Q: What surface of the target does the binder cover?

A: The target is the Spirosoma heat shock protein HslJ, or possibly one domain of it. The binder pairs its second strand with an exposed target strand, rests its first helix on the neighbouring sheet, and extends a loop towards a target helix. All structures and binding outcomes here come from computation, not measurement.

Q: The target sequence is MNFQSIGSLFVSLSLLVMACSSSKPATDTLSLTETRWVLVDVQGQPVKSSGTDRDASIQFTDADHKVTGSTGCNRMFGTYELPDAGKIKFVGIGSTKMACPDMSTESAFVKALEQTNAYSISGNELQLKNDQTLVARLQAQASN

The starting design, a 76-residue minibinder, is GVLYKNAKFLFEDEDGEPYEFDGPLNGEEKTAEELIEDFDKFLDSVLENEPIKDPEKFRKDMRRKFKERLEELKNQ

Here is the predicted structure of the unmutated complex.
Amino acid sequence: MNFQSIGSLFVSLSLLVMACSSSKPATDTLSLTETRWVLVDVQGQPVKSSGTDRDASIQFTDADHKVTGSTGCNRMFGTYELPDAGKIKFVGIGSTKMACPDMSTESAFVKALEQTNAYSISGNELQLKNDQTLVARLQAQASN
Amino acid sequence: GVLYKNAKFLFEDEDGEPYEFDGPLNGEEKTAEELIEDFDKFLDSVLENEPIKDPEKFRKDMRRKFKERLEELKNQ
Repeated sequence: MNFQSIGSLFVSLSLLVMACSSSKPATDTLSLTETRWVLVDVQGQPVKSSGTDRDASIQFTDADHKVTGSTGCNRMFGTYELPDAGKIKFVGIGSTKMACPDMSTESAFVKALEQTNAYSISGNELQLKNDQTLVARLQAQASN
Repeated sequence: GVLYKNAKFLFEDEDGEPYEFDGPLNGEEKTAEELIEDFDKFLDSVLENEPIKDPEKFRKDMRRKFKERLEELKNQ
């Protein structure tokens, strides 16, 4: 029985995996990426939530700078850039274009994304802005 | 080259599902080459998230149609 072999095996595997997992507790501020942001206000109008995955929403993926989501009926796709702290730019947003019972929220959400150049996160709320003008408010939804 | 502003591109996949791509955004102006690059990134997102049967054909066909649309816009 060789203590060096046992020690080497444990050190090389356990320290790297466990530390990363357990050292990532909830933060004071949610991350922009890997959070599903559900639309609650757009262009000054409240948006009713059904509480389902069909609610108007967006999610940002860090690895490839993709944005995906829902307009409330149609699925959205695109990319984004982070030019500076608190700044965001959507690059080429697209969606499916199925006819839906309520197109007003969809149109307003797409327009708000087209106008967005800034964001802020406070607690579980994401604010999208055109300079200082609020164009959309979204709330984080826990993944489950 | 030609700079594009507020281009919208409407297309359908093989199953007739309609799509729209909007670019450039936020008052930006871009060349055809920059828009084609943006469109390819949009297609990457579609292909990662949608059940497209033949991804290579889809990309090829949609890129061709997008280039045709840009040519139409240039001549307006």

How do they meet?

A: Binder Pro18, Glu20 and Asp22 make backbone hydrogen bonds with target Lys97, Ser95 and Ile93. Binder Phe42, Val46 and Asn49 gather around target Phe77, and binder glutamates form salt bridges with target Lys66, Arg75, Lys89 and Lys97. Each round alters the incumbent, the best binder so far, and is judged against it.

Q: What does p.Asp22Leu do in the first round?

A: It is predicted to be beneficial. Binder Asp22, on the pairing strand, holds a negative charge close to target Glu114. Leucine keeps the backbone bond to target Ile93 and adds no steady packing, so the gain probably comes from relieving repulsion. The incumbent now carries Leu22.

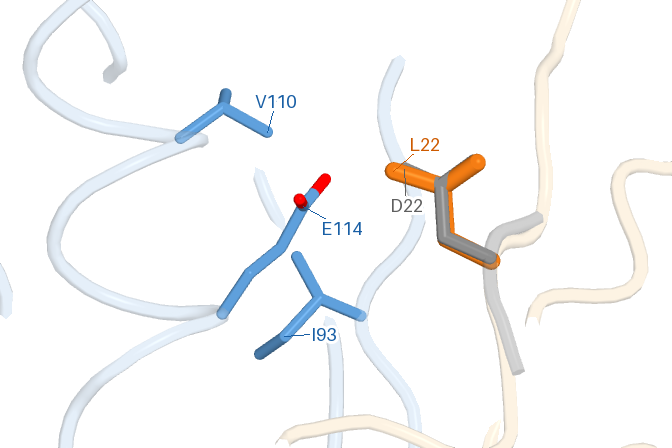
Position 22 in p.Asp22Leu, with the old side chain gray, the new one orange, and target Ile93, Val110 and Glu114 blue. In every panel, a dashed line is a polar contact in that particular model; only those that persist from model to model count as bonds in the text.

Q: And p.Lys30Ala?

A: This change is predicted to be neutral, and it is not kept. Binder Lys30, in a loop, only grazes target Val91, and alanine has no lasting contact. The long side chain seems to contribute little.

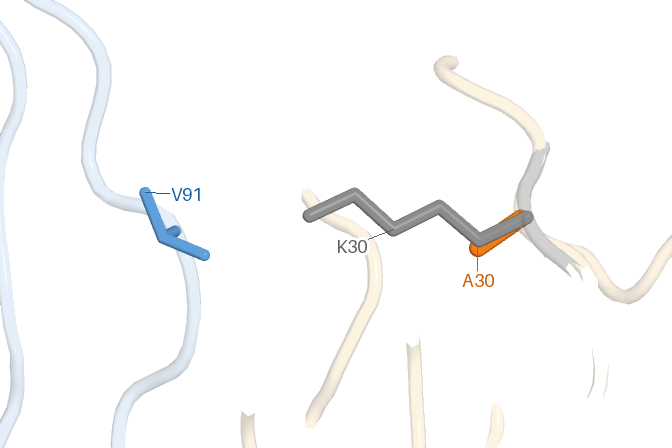
The change p.Lys30Ala near target Val91.

Q: What about p.Phe21Leu + p.Phe42Asn?

A: The pair is predicted to be strongly deleterious. Binder Phe21 on the strand lies against target Gly92, while binder Phe42 in the helix covers target Phe77 and Gly94. Their replacements merely brush the target. Glycines leave exposed backbone that a broad ring can cover, which may explain the loss, though the blame cannot be divided between the changes.

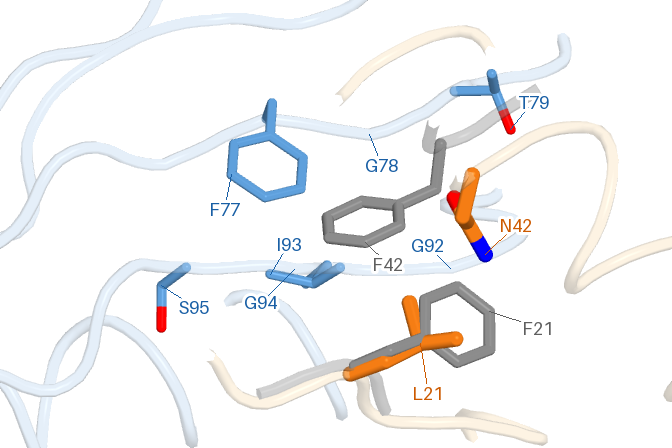
The changes p.Phe21Leu + p.Phe42Asn by target Phe77, Gly92 and Gly94.

Q: How does p.Glu17Asp + p.Phe42Tyr fare?

A: It is predicted to be deleterious. Binder Glu17 forms a salt bridge with target Arg75 and leans on target Thr96; the shorter aspartate holds neither contact. Binder Tyr42 still covers target Phe77 and Gly94. Lost reach is a plausible cause, but the added hydroxyl could also carry a cost.

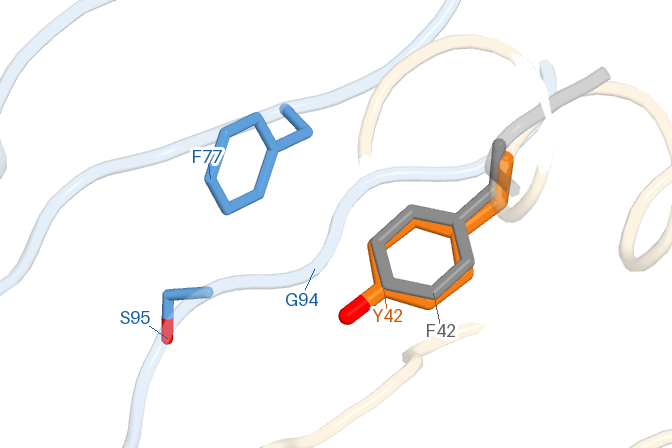
The change p.Phe42Tyr beside target Phe77, Gly94 and Ser95.

Q: What happens with p.Glu20Phe + p.Glu50Tyr?

A: These changes are predicted to be deleterious together. Binder Phe20 gains packing with target Val110, and Tyr50, in a binder loop, with target Thr96. However, the glutamates' salt bridges to target Lys97 and Arg75 disappear, as does the one from binder Glu17. Extra packing apparently cannot replace charge pairing at this basic patch.

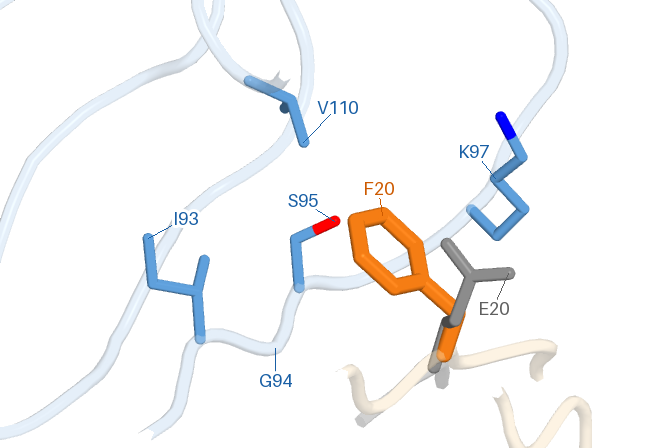
The change p.Glu20Phe near target Ser95, Lys97 and Val110.

Q: And p.Asn26Tyr + p.Ser45Val?

A: The combination is predicted to be beneficial, and both changes enter the incumbent. In the binder loop, Tyr26 keeps the backbone bond to target Glu114 and trades a hydrogen bond to the backbone of target Thr116 for bonds to target Asn117 and Asn130, also packing against Gln115 and Asn117. In the binder helix, Val45 retains serine's contact with target Lys66 and adds target Phe77, a natural partner for a nonpolar side chain. This round alone cannot apportion the credit.

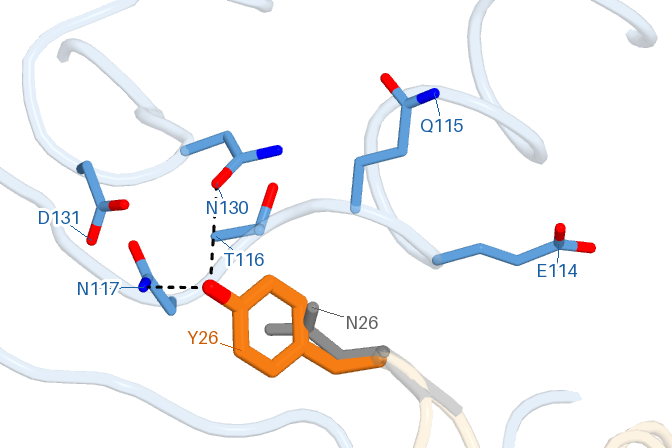
The change p.Asn26Tyr among target Glu114, Gln115, Asn117 and Asn130.

Q: What comes of p.Pro18Gln + p.Leu22Phe?

A: The result is predicted to be neutral, so the incumbent stands. Binder Gln18 keeps the backbone bond to target Lys97 but loses proline's packing there. Binder Phe22 spreads over target Ile93, Gly94, Ser95 and Val110. The effects may cancel, or both may be small.

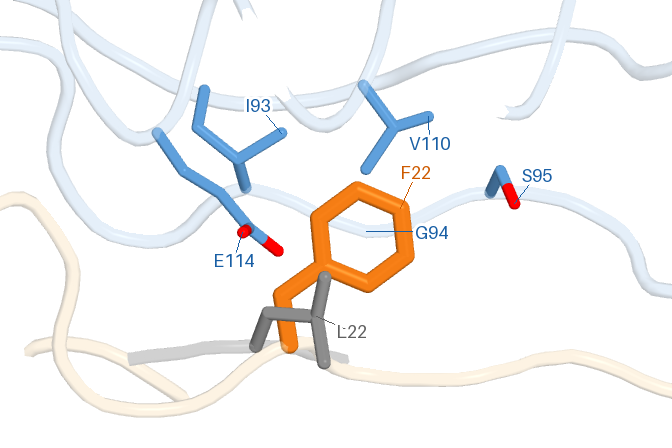
The change p.Leu22Phe against target Ile93, Gly94, Ser95 and Val110.

Q: What is the effect of p.Glu48Gln?

A: It is predicted to be neutral and is set aside. Glu48, in the binder helix, pairs with target Lys66 but also sits near the negative target Asp64. Glutamine hydrogen-bonds to the lysine instead, so an attraction and a repulsion are removed together, perhaps in balance.

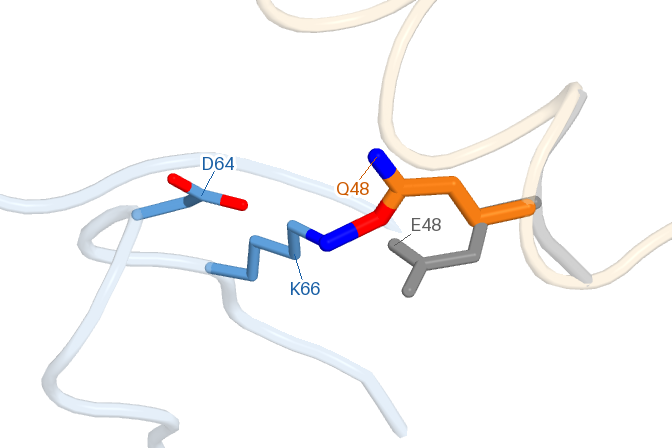
The change p.Glu48Gln near target Asp64 and Lys66.

Q: What about the reversion p.Tyr26Asn?

A: This too is predicted to be neutral; Tyr26 stays. Binder Asn26 gives up the bonds to target Asn117 and Asn130 but bonds to the backbone of target Gln115 and Thr116. Either side chain seems adequate, which points to binder Val45 as the main source of the earlier joint gain.

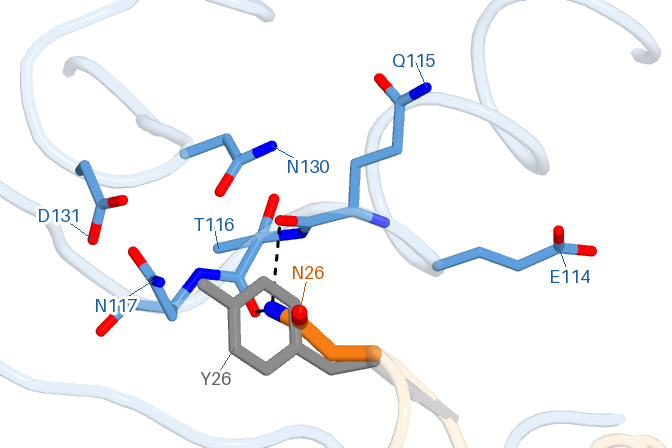
The change p.Tyr26Asn beside target Gln115, Thr116, Asn117 and Asn130.

Q: How does p.Tyr19His + p.Glu20Ser turn out?

A: This strand pair is predicted to be deleterious. Binder Tyr19 rests on target Thr96, whereas histidine makes only glancing contacts. Binder Ser20 adds a hydrogen bond to the backbone of target Ser95 but forfeits the salt bridge to target Lys97. Either loss could be responsible.

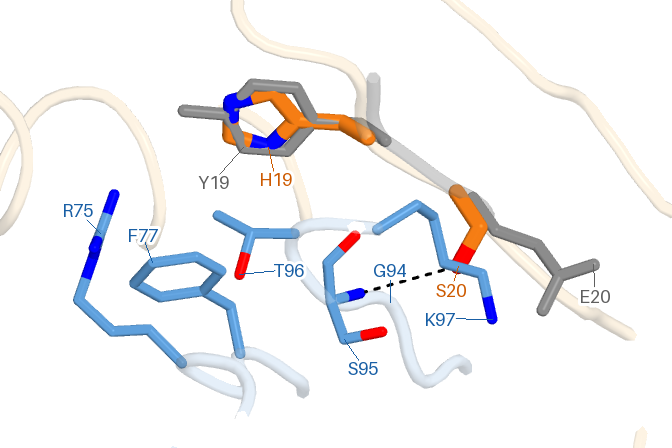
The changes p.Tyr19His + p.Glu20Ser near target Ser95, Thr96 and Lys97.

Q: And p.Tyr19Gln alone?

A: It is predicted to be strongly deleterious. Binder Gln19 still touches target Thr96, so the contacts do not explain the drop. Tyrosine's large ring may fill space or steady the binder's strand in a way that a flexible amide cannot.

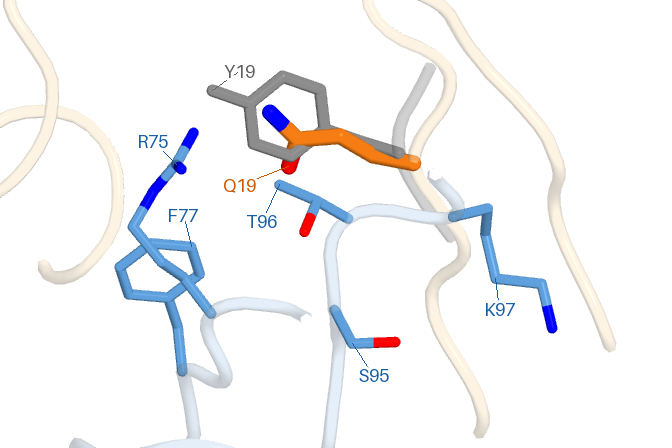
The change p.Tyr19Gln near target Phe77, Thr96 and Lys97.

Q: What does p.Ala7Glu do?

A: The change is predicted to be neutral and is not adopted. Position 7 lies on the binder's first strand, where neither side chain has a steady contact with the target, so the new charge presumably finds no partner there.

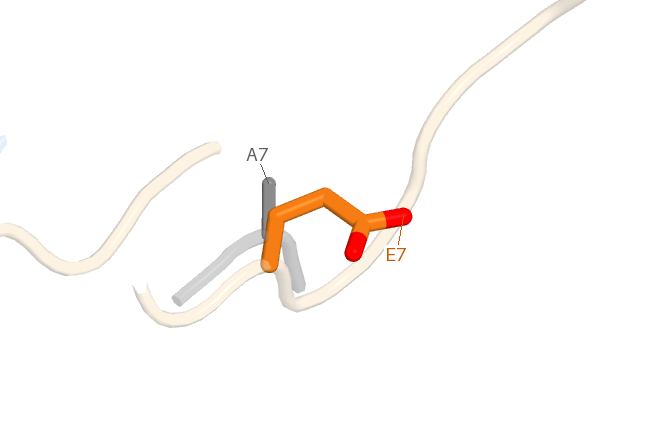
The change p.Ala7Glu, with no target residue near enough to draw.

Q: What about p.Val45Leu?

A: Leucine here is predicted to be deleterious. It keeps valine's contacts with target Lys66 and Phe77 and reaches target Gly78, but binder Glu17 loses its hold on target Arg75 and Thr96. The longer side chain may nudge the binder out of its preferred seat.

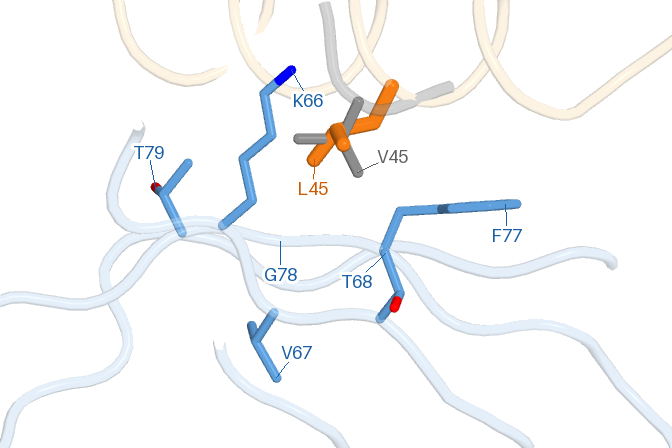
The change p.Val45Leu by target Lys66, Phe77 and Gly78.

Q: And p.Leu25Asp + p.Val45Leu?

A: Together they are predicted to be deleterious. Leu25, in the binder loop, nestles against target Phe90, Gly92, Ile93 and Glu114. Aspartate keeps only Glu114 of these and forms a salt bridge with target Lys89. Binder Leu45 sits as in the previous round and is unfavorable by itself, so the aspartate cannot be assigned the blame.

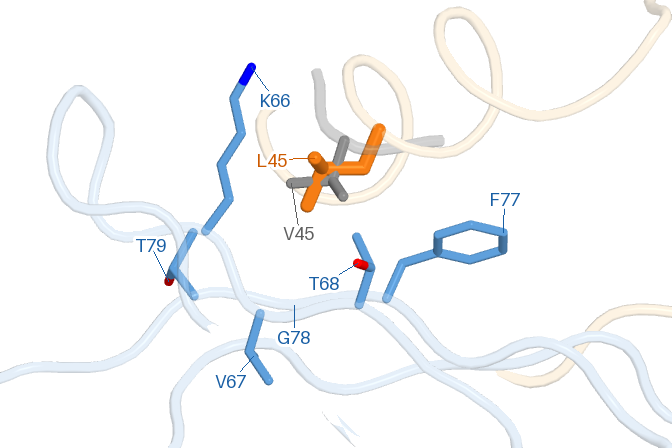
The change p.Val45Leu facing target Lys66, Phe77 and Gly78.

Q: How does p.Leu25Glu + p.Tyr26Asp compare?

A: It is predicted to be neutral, leaving the incumbent in place. Binder Glu25 lies against target Lys89 and Phe90. Binder Asp26 loses tyrosine's hydrogen bonds and brings a like charge near target Glu114. The contacts would suggest a penalty and do not explain its absence; this loop appears tolerant.

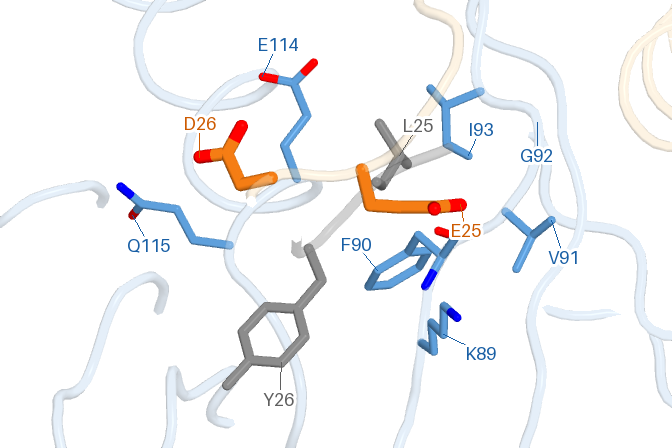
The changes p.Leu25Glu + p.Tyr26Asp near target Lys89, Phe90 and Glu114.

Q: What follows from p.Glu48Gly?

A: Glycine is predicted to be neutral and is not retained. The binder loses both the salt bridge to target Lys66 and the repulsion from target Asp64. Taken with the glutamine result, this suggests that the side chain offers little net benefit.

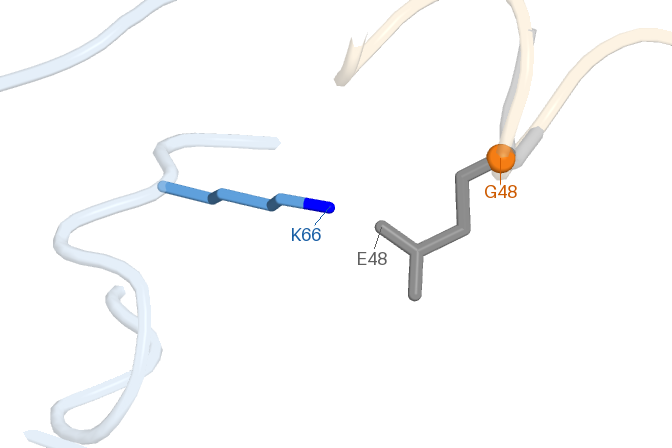
The change p.Glu48Gly near target Lys66.

Q: And p.Glu20Asp + p.Leu22Trp?

A: The pair is predicted to be neutral and is not carried forward. Binder Asp20 preserves the salt bridge to target Lys97. Binder Trp22 adds packing with target Ile93, Gly94, Val110, Leu113 and Glu114, while binder Leu25 slips off target Phe90 and Gly92. As with phenylalanine, a larger residue at 22 brings more contact without an evident gain.

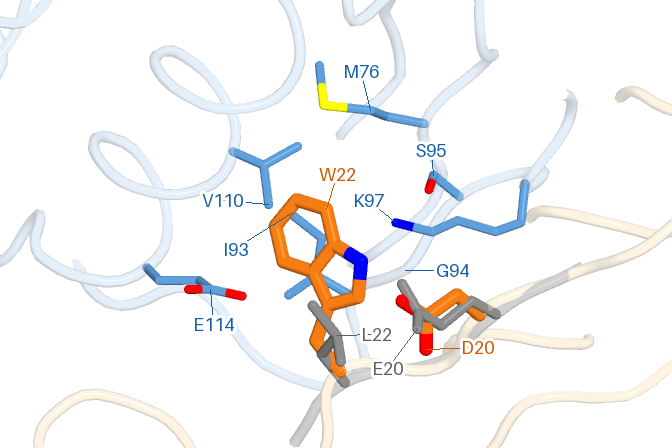
The changes p.Glu20Asp + p.Leu22Trp near target Ile93, Lys97, Val110 and Glu114.

Q: Which design is best overall?

A: The one carrying p.Asp22Leu + p.Asn26Tyr + p.Ser45Val. It is predicted to bind far better than the starting design, with a confidently modelled interface.

Its sequence is GVLYKNAKFLFEDEDGEPYEFLGPLYGEEKTAEELIEDFDKFLDVVLENEPIKDPEKFRKDMRRKFKERLEELKNQ

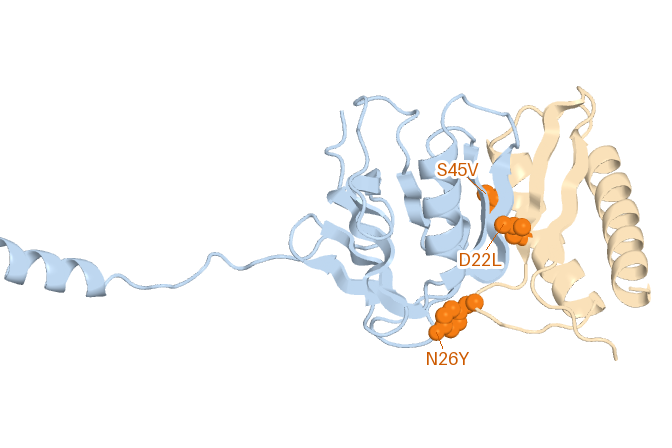
The whole final complex, with the target pale blue, the binder pale orange, and side chains that differ from the start as orange spheres.

Q: What does this target want from a binder?

A: The predictions favor a strand paired with target Ile93, Ser95 and Lys97, carrying tyrosine at binder position 19 and an uncharged, hydrophobic residue at 22, near target Glu114. They favor compact valine at binder 45 against target Phe77. On the evidence of paired changes only, they also favor phenylalanines at binder 21 and 42 over the target's glycines, and acids at binder 17, 20 and 50 facing target Arg75 and Lys97, with glutamate's reach at 17.

Binder positions 7, 26, 30 and 48 appear forgiving, and 25 may be too. The things to avoid are aspartate at binder 22, glutamine at 19, leucine at 45, shrinking both phenylalanines, and trading the salt bridges at the basic patch for aromatic bulk.